# Mutating a minibinder against a bacterial iron-trafficking protein

The target was a probable Fe(2+)-trafficking protein from bacteria. Its binding site combined helices and loops, with hydrophobic side chains lying among polar and charged ones.

Target sequence: MANESCDPKPEPAQSEPVKPGTRMVKCVKLGKELPGLDRIPWQGELGKRVYESVSKDAWKLWLEYSKMIMNEYRLNPLDPNSQKIMGEQMEQFFFGEGAKLPEGYVPPKAKG

Starting minibinder, 76 residues: SRKERVEAELMRIRAIILEKAREAKKKGWTMDEVLELVEPYIQKRRRIYRENGLSYKKFKAFLEMTILMIAIILSQ

Modelled complex:
Amino acid sequence: MANESCDPKPEPAQSEPVKPGTRMVKCVKLGKELPGLDRIPWQGELGKRVYESVSKDAWKLWLEYSKMIMNEYRLNPLDPNSQKIMGEQMEQFFFGEGAKLPEGYVPPKAKG
Amino acid sequence: SRKERVEAELMRIRAIILEKAREAKKKGWTMDEVLELVEPYIQKRRRIYRENGLSYKKFKAFLEMTILMIAIILSQ
């Protein structure tokens, strides 16, 4: 009887124990009550919505997704269009039907 | 030209901020600690915007993207 299997090592979730008094949010991305963010993460109304309804765990998923977008499309962080694009992607990621890479993304034209 | 020198200085400041964030990640610093560390560079960039007539809206866009990039660095 030979019965070895690769035990899949669970990826350590970025889960830390919930500390008493931690602000909890009903996370719109993960569908359950989880610890919320420590600060408003974006300016304007979008940042307030994210602060009120997105968990730290969901935020980490967004960070991985946003990294992929910036790497794959070579976004220029100094370009105001990059900030606008990332804000639109953030809103779609948390509050839209689902997160998708922008299929019709057109790089901003350089000004001057 | 002066425009080119201003742009080079702005790019240098951004590079310093991100380099310090990478160093801070190795030390296990929090986002708050990194933001405090880089605050003088952010203020220097703000001053350059004011002195050269660059818009405050563009400065805020830079700041939001920079904070996002720092968060990405620290999350790795």
């Amino acid at each position: 009887m030979a019965n070895e299997s690769c035990d899949p090592k669970p990826e350590p979730a970025q889960s830390e124990p919930v500390k008493p008094g931690t602000r909890m949010v009903k996370c719109v991305k993960l569908g359950k009550e989880l610890p919320g963010l420590d600060r408003i993460p974006w300016q304007g109304e979008l940042g307030k919505r994210v602060y009120e309804s997105v968990s730290k765990d969901a935020w980490k998923l967004w960070l991985e997704y946003s990294k992929m977008i910036m790497n794959e499309y070579r976004l220029n962080p100094l370009d105001p269009n990059s900030q606008k694009i990332m804000g639109e992607q953030m809103e779609q990621f948390f509050f839209g039907e689902g997160a998708k890479l922008p299929e019709g993304y057109v790089p901003p034209k350089a000004k001057g | 030209s002066r425009k080119e020198r201003v742009e080079a200085e702005l790019m240098r400041i951004r590079a310093i901020i991100l380099e310090k964030a990478r160093e801070a990640k190795k030390k296990g610093w929090t986002m708050d600690e990194v933001l405090e560390l880089v605050e003088p560079y952010i203020q220097k960039r703000r001053r350059i915007y004011r002195e050269n007539g660059l818009s405050y809206k563009k400065f805020k866009a830079f700041l939001e993207m920079t904070i996002l990039m720092i968060a990405i660095i620290l999350s790795q």

The structures were computed rather than measured, so every effect on binding is a prediction.

The binder initially made most of its contacts through helix 3, while R14 on helix 1 and M31 and D32 on helix 2 reached target loops. Each mutant was built from and compared with the current lead, the best design up to that point.

## D32→E/I72→L

The D32→E/I72→L mutant was predicted to bind less strongly than the starting design. Binder D32 had formed a salt bridge with target R39, and I72 on helix 3 had rested against target L63 and K67. The mutations preserved charge and hydrophobicity, yet no reliable binding pose emerged, suggesting that length or branching mattered at one or both positions.

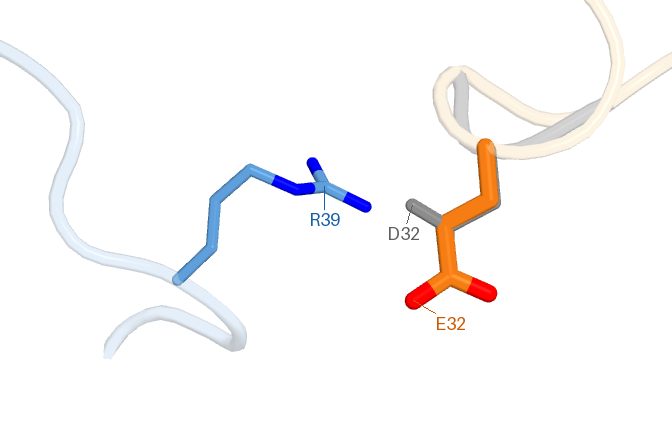
D32→E overlaid on the lead's pose near target R39, with the old side chain gray, the new one orange and target residues blue. These views use one predicted model apiece and draw its polar contacts as dashes; the description keeps to bonds found in a majority of the models.

## R14→Y/K58→F/A61→V/E64→Y

Incorporating R14→Y/K58→F/A61→V/E64→Y sharply reduced predicted affinity. Binder R14 had met target P77 and L78, while binder K58 and A61 had met target P80 and Q83, respectively. Binder E64 had hydrogen-bonded to target Q83 and the Q43 backbone. Bulkier side chains may have disrupted this fit, but the mutant could not be placed with confidence.

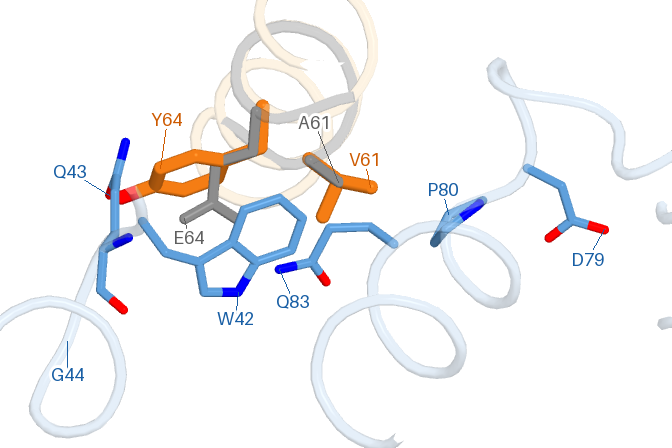
E64→Y and A61→V overlaid on the lead's pose near target W42, Q43, P80 and Q83.

## D32→W/S75→N

Altering the binder by D32→W/S75→N loosened its modelled grip. Tryptophan could not reproduce the salt bridge to target R39, a plausible cost, whereas S75 on helix 3 had only grazed the target's L63 and E64. The new pose was too uncertain to interpret.

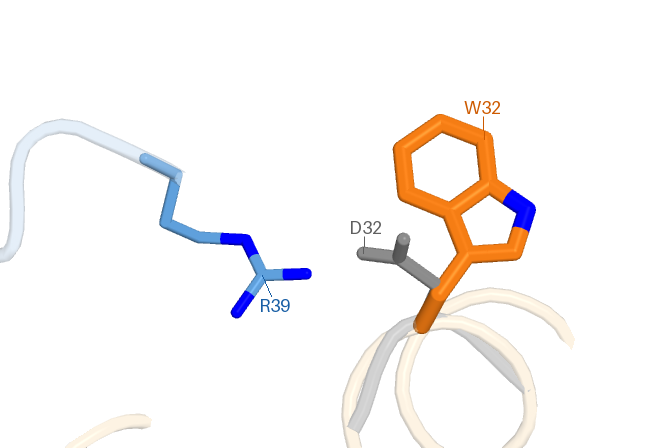
D32→W overlaid on the lead's pose beside target R39.

## R14→V/D32→W/F62→L/S75→W

There was reason to expect that R14→V/D32→W/F62→L/S75→W made binding weaker. Target R39 again lost its acidic partner, and valine shortened the side chain that had reached target P77 and L78. Binder F62 and S75 had made only glancing contacts. With no dependable pose, the cause remained unresolved.

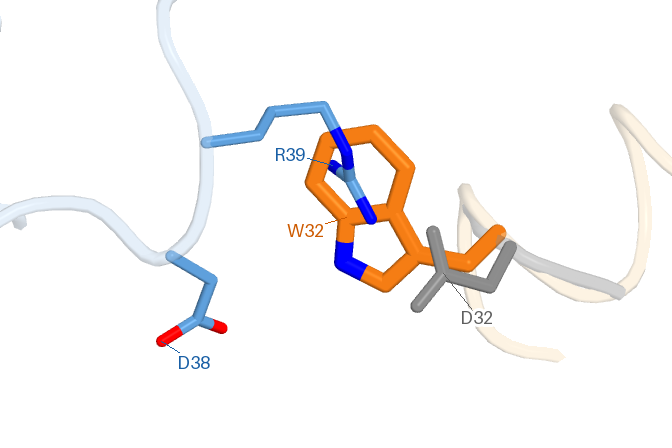
D32→W overlaid on the lead's pose beside target D38 and R39.

## L68→M

For the L68→M mutant, computed binding was far weaker than that of the current lead. Binder L68, on helix 3, had sat against target M86, and this single mutation left no convincing pose. Methionine is also hydrophobic but is longer and more flexible, so the site probably depended on leucine's compact, branched shape.

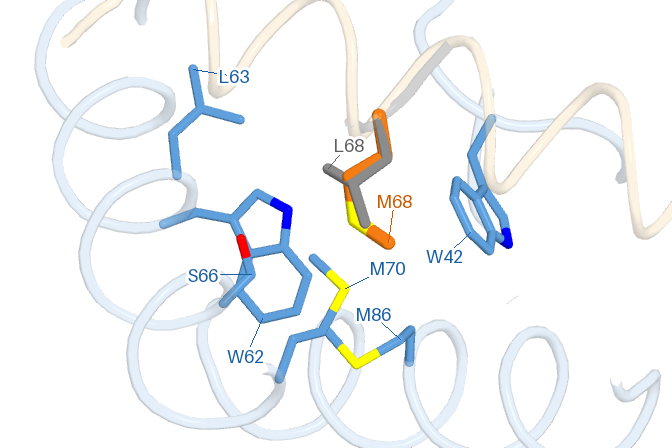
L68→M overlaid on the lead's pose among target W42, W62, M70 and M86.

## A61→Y/E64→Q/L68→M/I72→V

For A61→Y/E64→Q/L68→M/I72→V, the predicted binding verdict was unfavorable. These helix 3 positions had together contacted target W42, Q43, L63, K67, Q83 and M86, and their new contacts could not be established. L68→M was the natural suspect, although the combination fared less badly than that mutation alone.

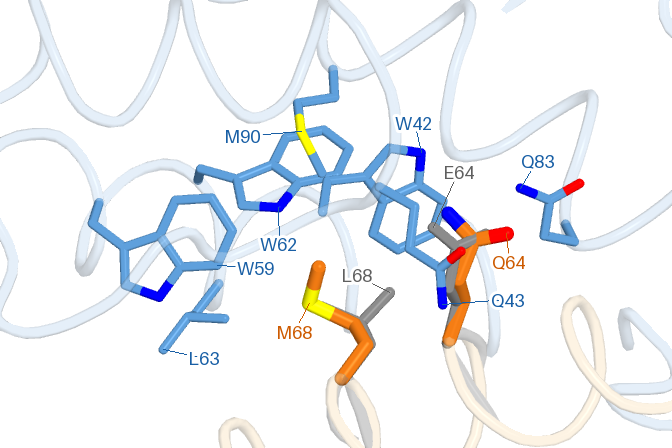
E64→Q and L68→M overlaid on the lead's pose near target W42, Q43, L63 and Q83.

## L68→V/A71→G

The L68→V/A71→G mutant was predicted to bind much less strongly than the current lead, and its placement was uncertain. Both mutations removed hydrophobic bulk, where binder L68 had met target M86 and binder A71 had met target L63. Valine and glycine also favor helices less than the residues they replaced, which may have unsettled helix 3.

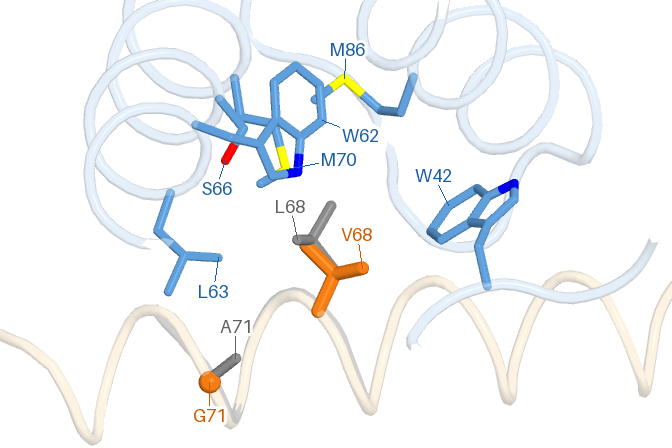
L68→V and A71→G overlaid on the lead's pose near target W42, L63, M70 and M86.

## K44→R/K60→E

Incorporating K44→R/K60→E boosted predicted affinity, and this mutant became the current lead. Position 44 on binder helix 2 had no persistent target contact before or after. On helix 3, E60 only brushed target Q43, against which the lysine had packed. These contacts did not explain the gain.

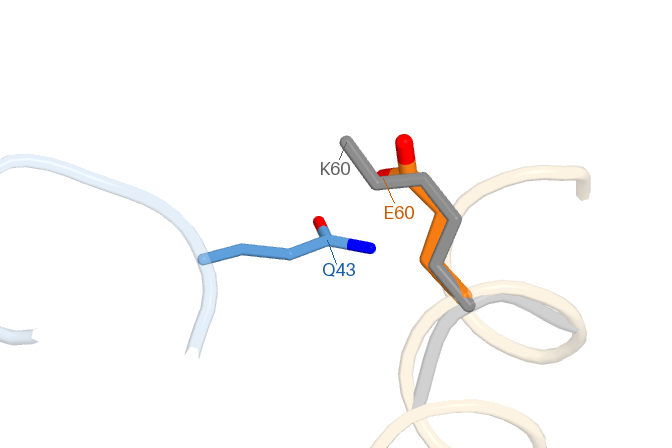
K60→E beside target Q43.

## M69→R

Altering the binder by M69→R greatly tightened its modelled grip, and the mutation was carried forward. M69 on helix 3 had touched target P77 in the starting design but had no stable partner in the current lead. Arginine made light contact with target K67, M70 and N71.

Elsewhere, binder E7 and L10 gained packing against target L78, and binder M11 met target P77 as binder M65 lost it. Arginine may therefore have helped indirectly, by favoring a pose that engaged more of helix 1.

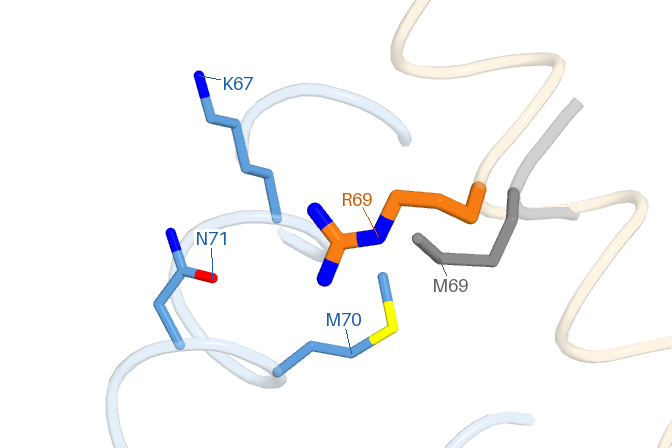
M69→R near target K67, M70 and N71.

## E4→A/I48→V

E4→A/I48→V was expected to make binding weaker. Neither position 4 on binder helix 1 nor position 48 on helix 2 consistently touched the target, before or after, so the contacts offered no explanation.

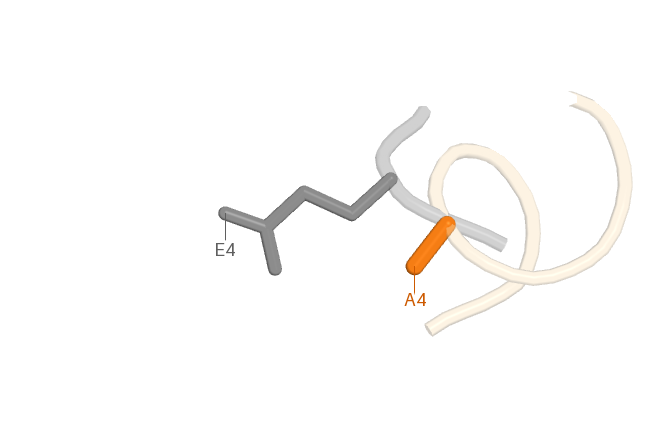
E4→A, with no target residue close enough to draw.

## K58→A/Q76→E

Computed binding of the K58→A/Q76→E mutant was weaker than that of the current lead. At the binder's C-terminus, glutamate turned a faint contact with target K67 into a salt bridge. On helix 3, however, alanine gave up most of the lysine's contact with target P80. The lost packing may have outweighed a charge pair at a potentially mobile chain end.

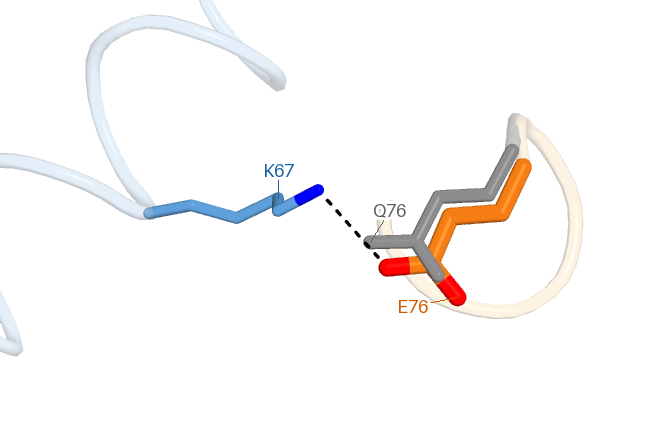
Q76→E beside target K67.

## E4→A/I42→A/R45→I/A71→Y

The predicted verdict on E4→A/I42→A/R45→I/A71→Y was favorable, and all four mutations entered the current lead. Binder A71 had reached only target L63, whereas tyrosine also lay against target P41 and W59, whose rings suit an aromatic partner. The other mutations, on helices 1 and 2, made no lasting target contact. The broader packing was a plausible contributor, but tyrosine was not tested alone.

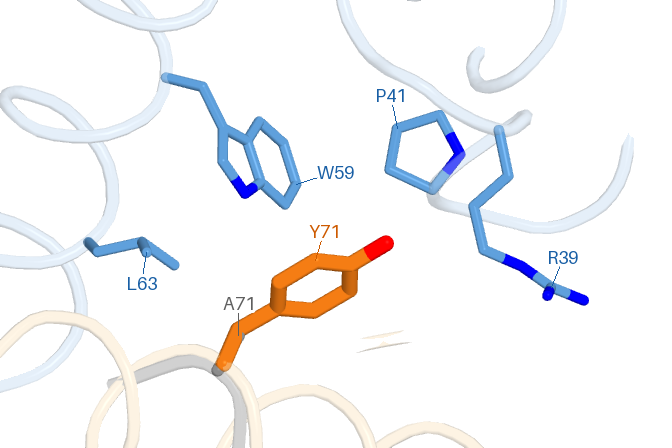
A71→Y among target R39, P41, W59 and L63.

## E7→D/D32→P/F62→D/L68→F

The E7→D/D32→P/F62→D/L68→F mutant was predicted to bind far less strongly than the current lead. No trustworthy pose remained, and each mutation carried a risk. Binder D7 had less reach toward target L78, and proline removed the salt bridge to target R39. Binder D62 put a charge where phenylalanine had covered nonpolar target P77 and L78, while binder F68 may have crowded target W42, M70 and M86.

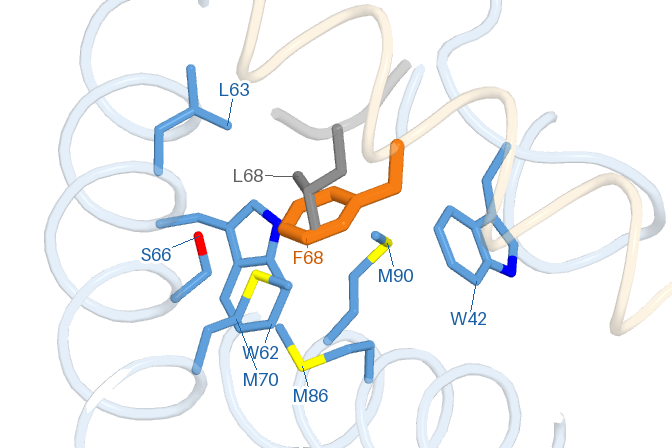
L68→F among target W42, W62, M70 and M86.

## E60→K/E64→Q

Incorporating E60→K/E64→Q left predicted affinity essentially unchanged, and the current lead stayed. Binder Q64 kept the glutamate's packing and its hydrogen bonds to target Q43, but lost the one to target Q83. Binder K60 drew closer to target Q43 and added a backbone hydrogen bond. These changes may have offset each other, and a negative charge at position 64 appeared dispensable here.

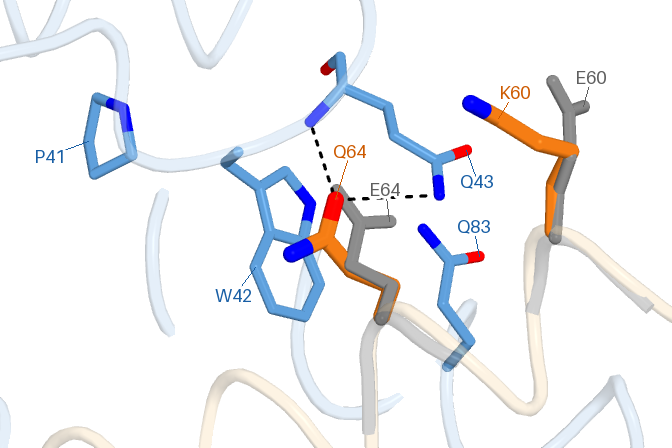
E64→Q and E60→K near target W42, Q43 and Q83.

## Y49→L/R69→I

Altering the binder by Y49→L/R69→I loosened its modelled grip. On helix 2, leucine lost the tyrosine's marginal contact with target L78. Binder I69 lay against target M70, as arginine by then did. The earlier M69→R result suggested that losing arginine mattered, but the two mutations were not separated.

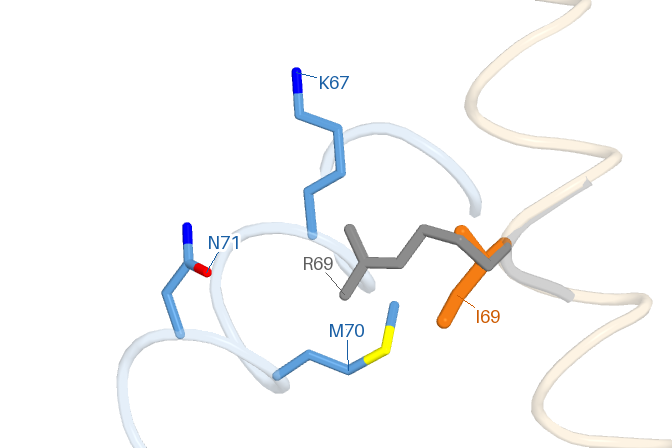
R69→I near target K67, M70 and N71.

## M65→I

M65→I was expected to make binding neither stronger nor weaker, and it was not adopted. Both side chains reached from helix 3 to target P77 and M86, but isoleucine exchanged contacts with target S82 and Q83 for target M70. This position seemed to accept more than one hydrophobic shape.

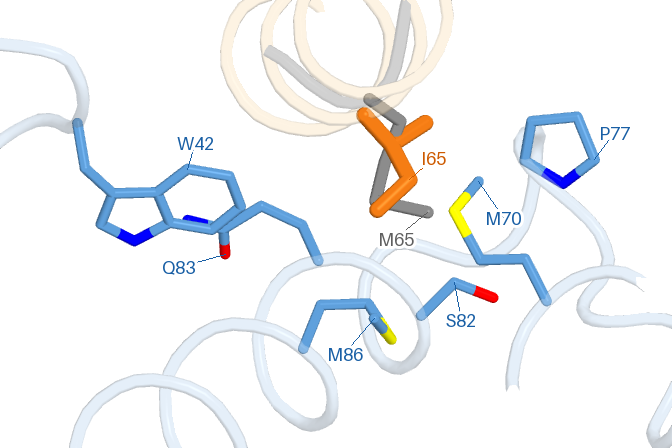
M65→I among target M70, P77, S82, Q83 and M86.

## V6→T/E60→K/Y71→A/Q76→E

Computed binding of the V6→T/E60→K/Y71→A/Q76→E mutant was on par with that of the current lead, which was retained. Binder A71 kept target L63 but lost target P41 and W59, while binder E76 formed a salt bridge with target K67. Binder positions 6 and 60 still made little or no contact. Either the salt bridge or another change compensated for the missing ring, or tyrosine contributed less than its contacts implied.

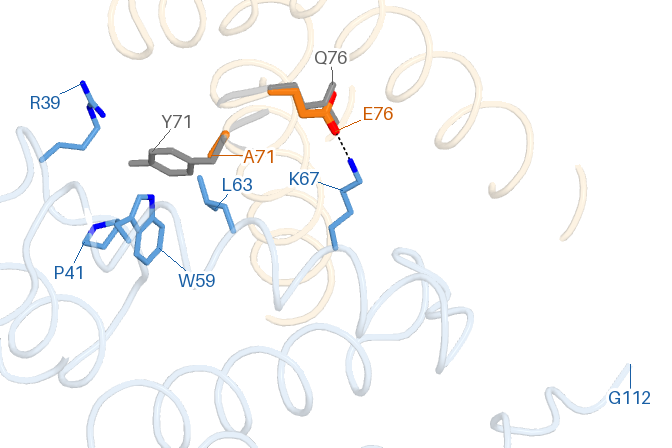
Y71→A and Q76→E with target P41, W59, L63 and K67.

## F62→M/E64→L/M65→I/Y71→V

For F62→M/E64→L/M65→I/Y71→V, the predicted verdict was strongly unfavorable, with no well-defined pose. Leucine's side chain could not supply the hydrogen bonds to target Q43 and Q83. The binder also lost the rings facing target P77 and L78 and target P41, W59 and L63. Since M65→I alone had been tolerated, the damage probably came from the other mutations or their combination.

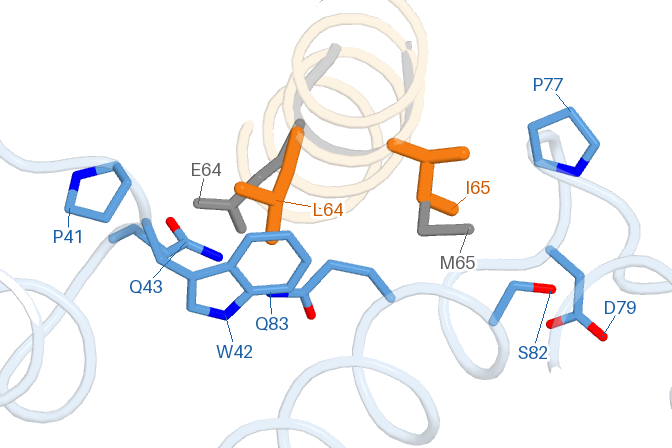
M65→I and E64→L overlaid on the lead's pose near target W42, Q43, P77 and Q83.

## R14→H

The R14→H mutant was predicted to bind about as strongly as the current lead and was not kept. Histidine preserved the helix 1 contact with target P77, which binder R69 now also reached. Packing against this proline apparently did not require arginine at position 14.

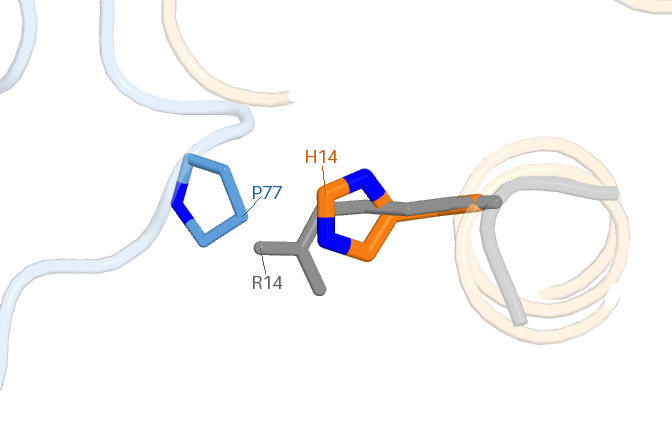
R14→H beside target P77.

## The resulting design and what the target favored

The best design was the lead established by E4→A/I42→A/R45→I/A71→Y, which also carried K44→R/K60→E and M69→R. It had a confidently modelled interface and was predicted to bind far better than the start.

Final sequence: SRKARVEAELMRIRAIILEKAREAKKKGWTMDEVLELVEPYAQRIRRIYRENGLSYKKFEAFLEMTILRIYIILSQ

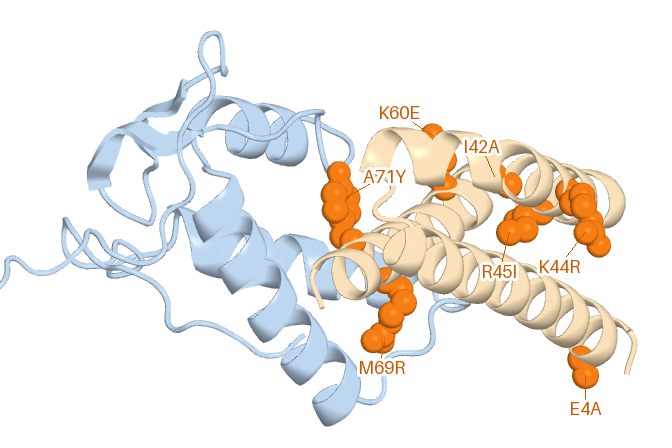
The final complex, with the target pale blue, the binder pale orange and side chains that differ from the start as orange spheres.

The predictions favored a hydrophobic face on binder helix 3, centered on leucine at 68 against target W42, M70 and M86. Methionine or isoleucine served at 65. Binder F62 covered target P77 and L78, and binder I72 met target L63 and K67. Tyrosine at 71 extended this face, although its own benefit remained uncertain.

Around that face, the favored designs had glutamate or glutamine at 64 to hydrogen-bond with target Q43, aspartate at 32 to pair with target R39, and binder K58 and A61 against target P80. Arginine at 69 gave the clearest predicted gain, accompanied by packing of binder E7, L10 and M11 onto the target's P77–L78 loop.

The predictions argued most directly against replacing binder L68. On the less certain evidence of combined mutations, they also disfavored replacing binder D32, F62, R69 or I72, shortening binder K58, enlarging binder A61, and putting leucine or tyrosine at position 64.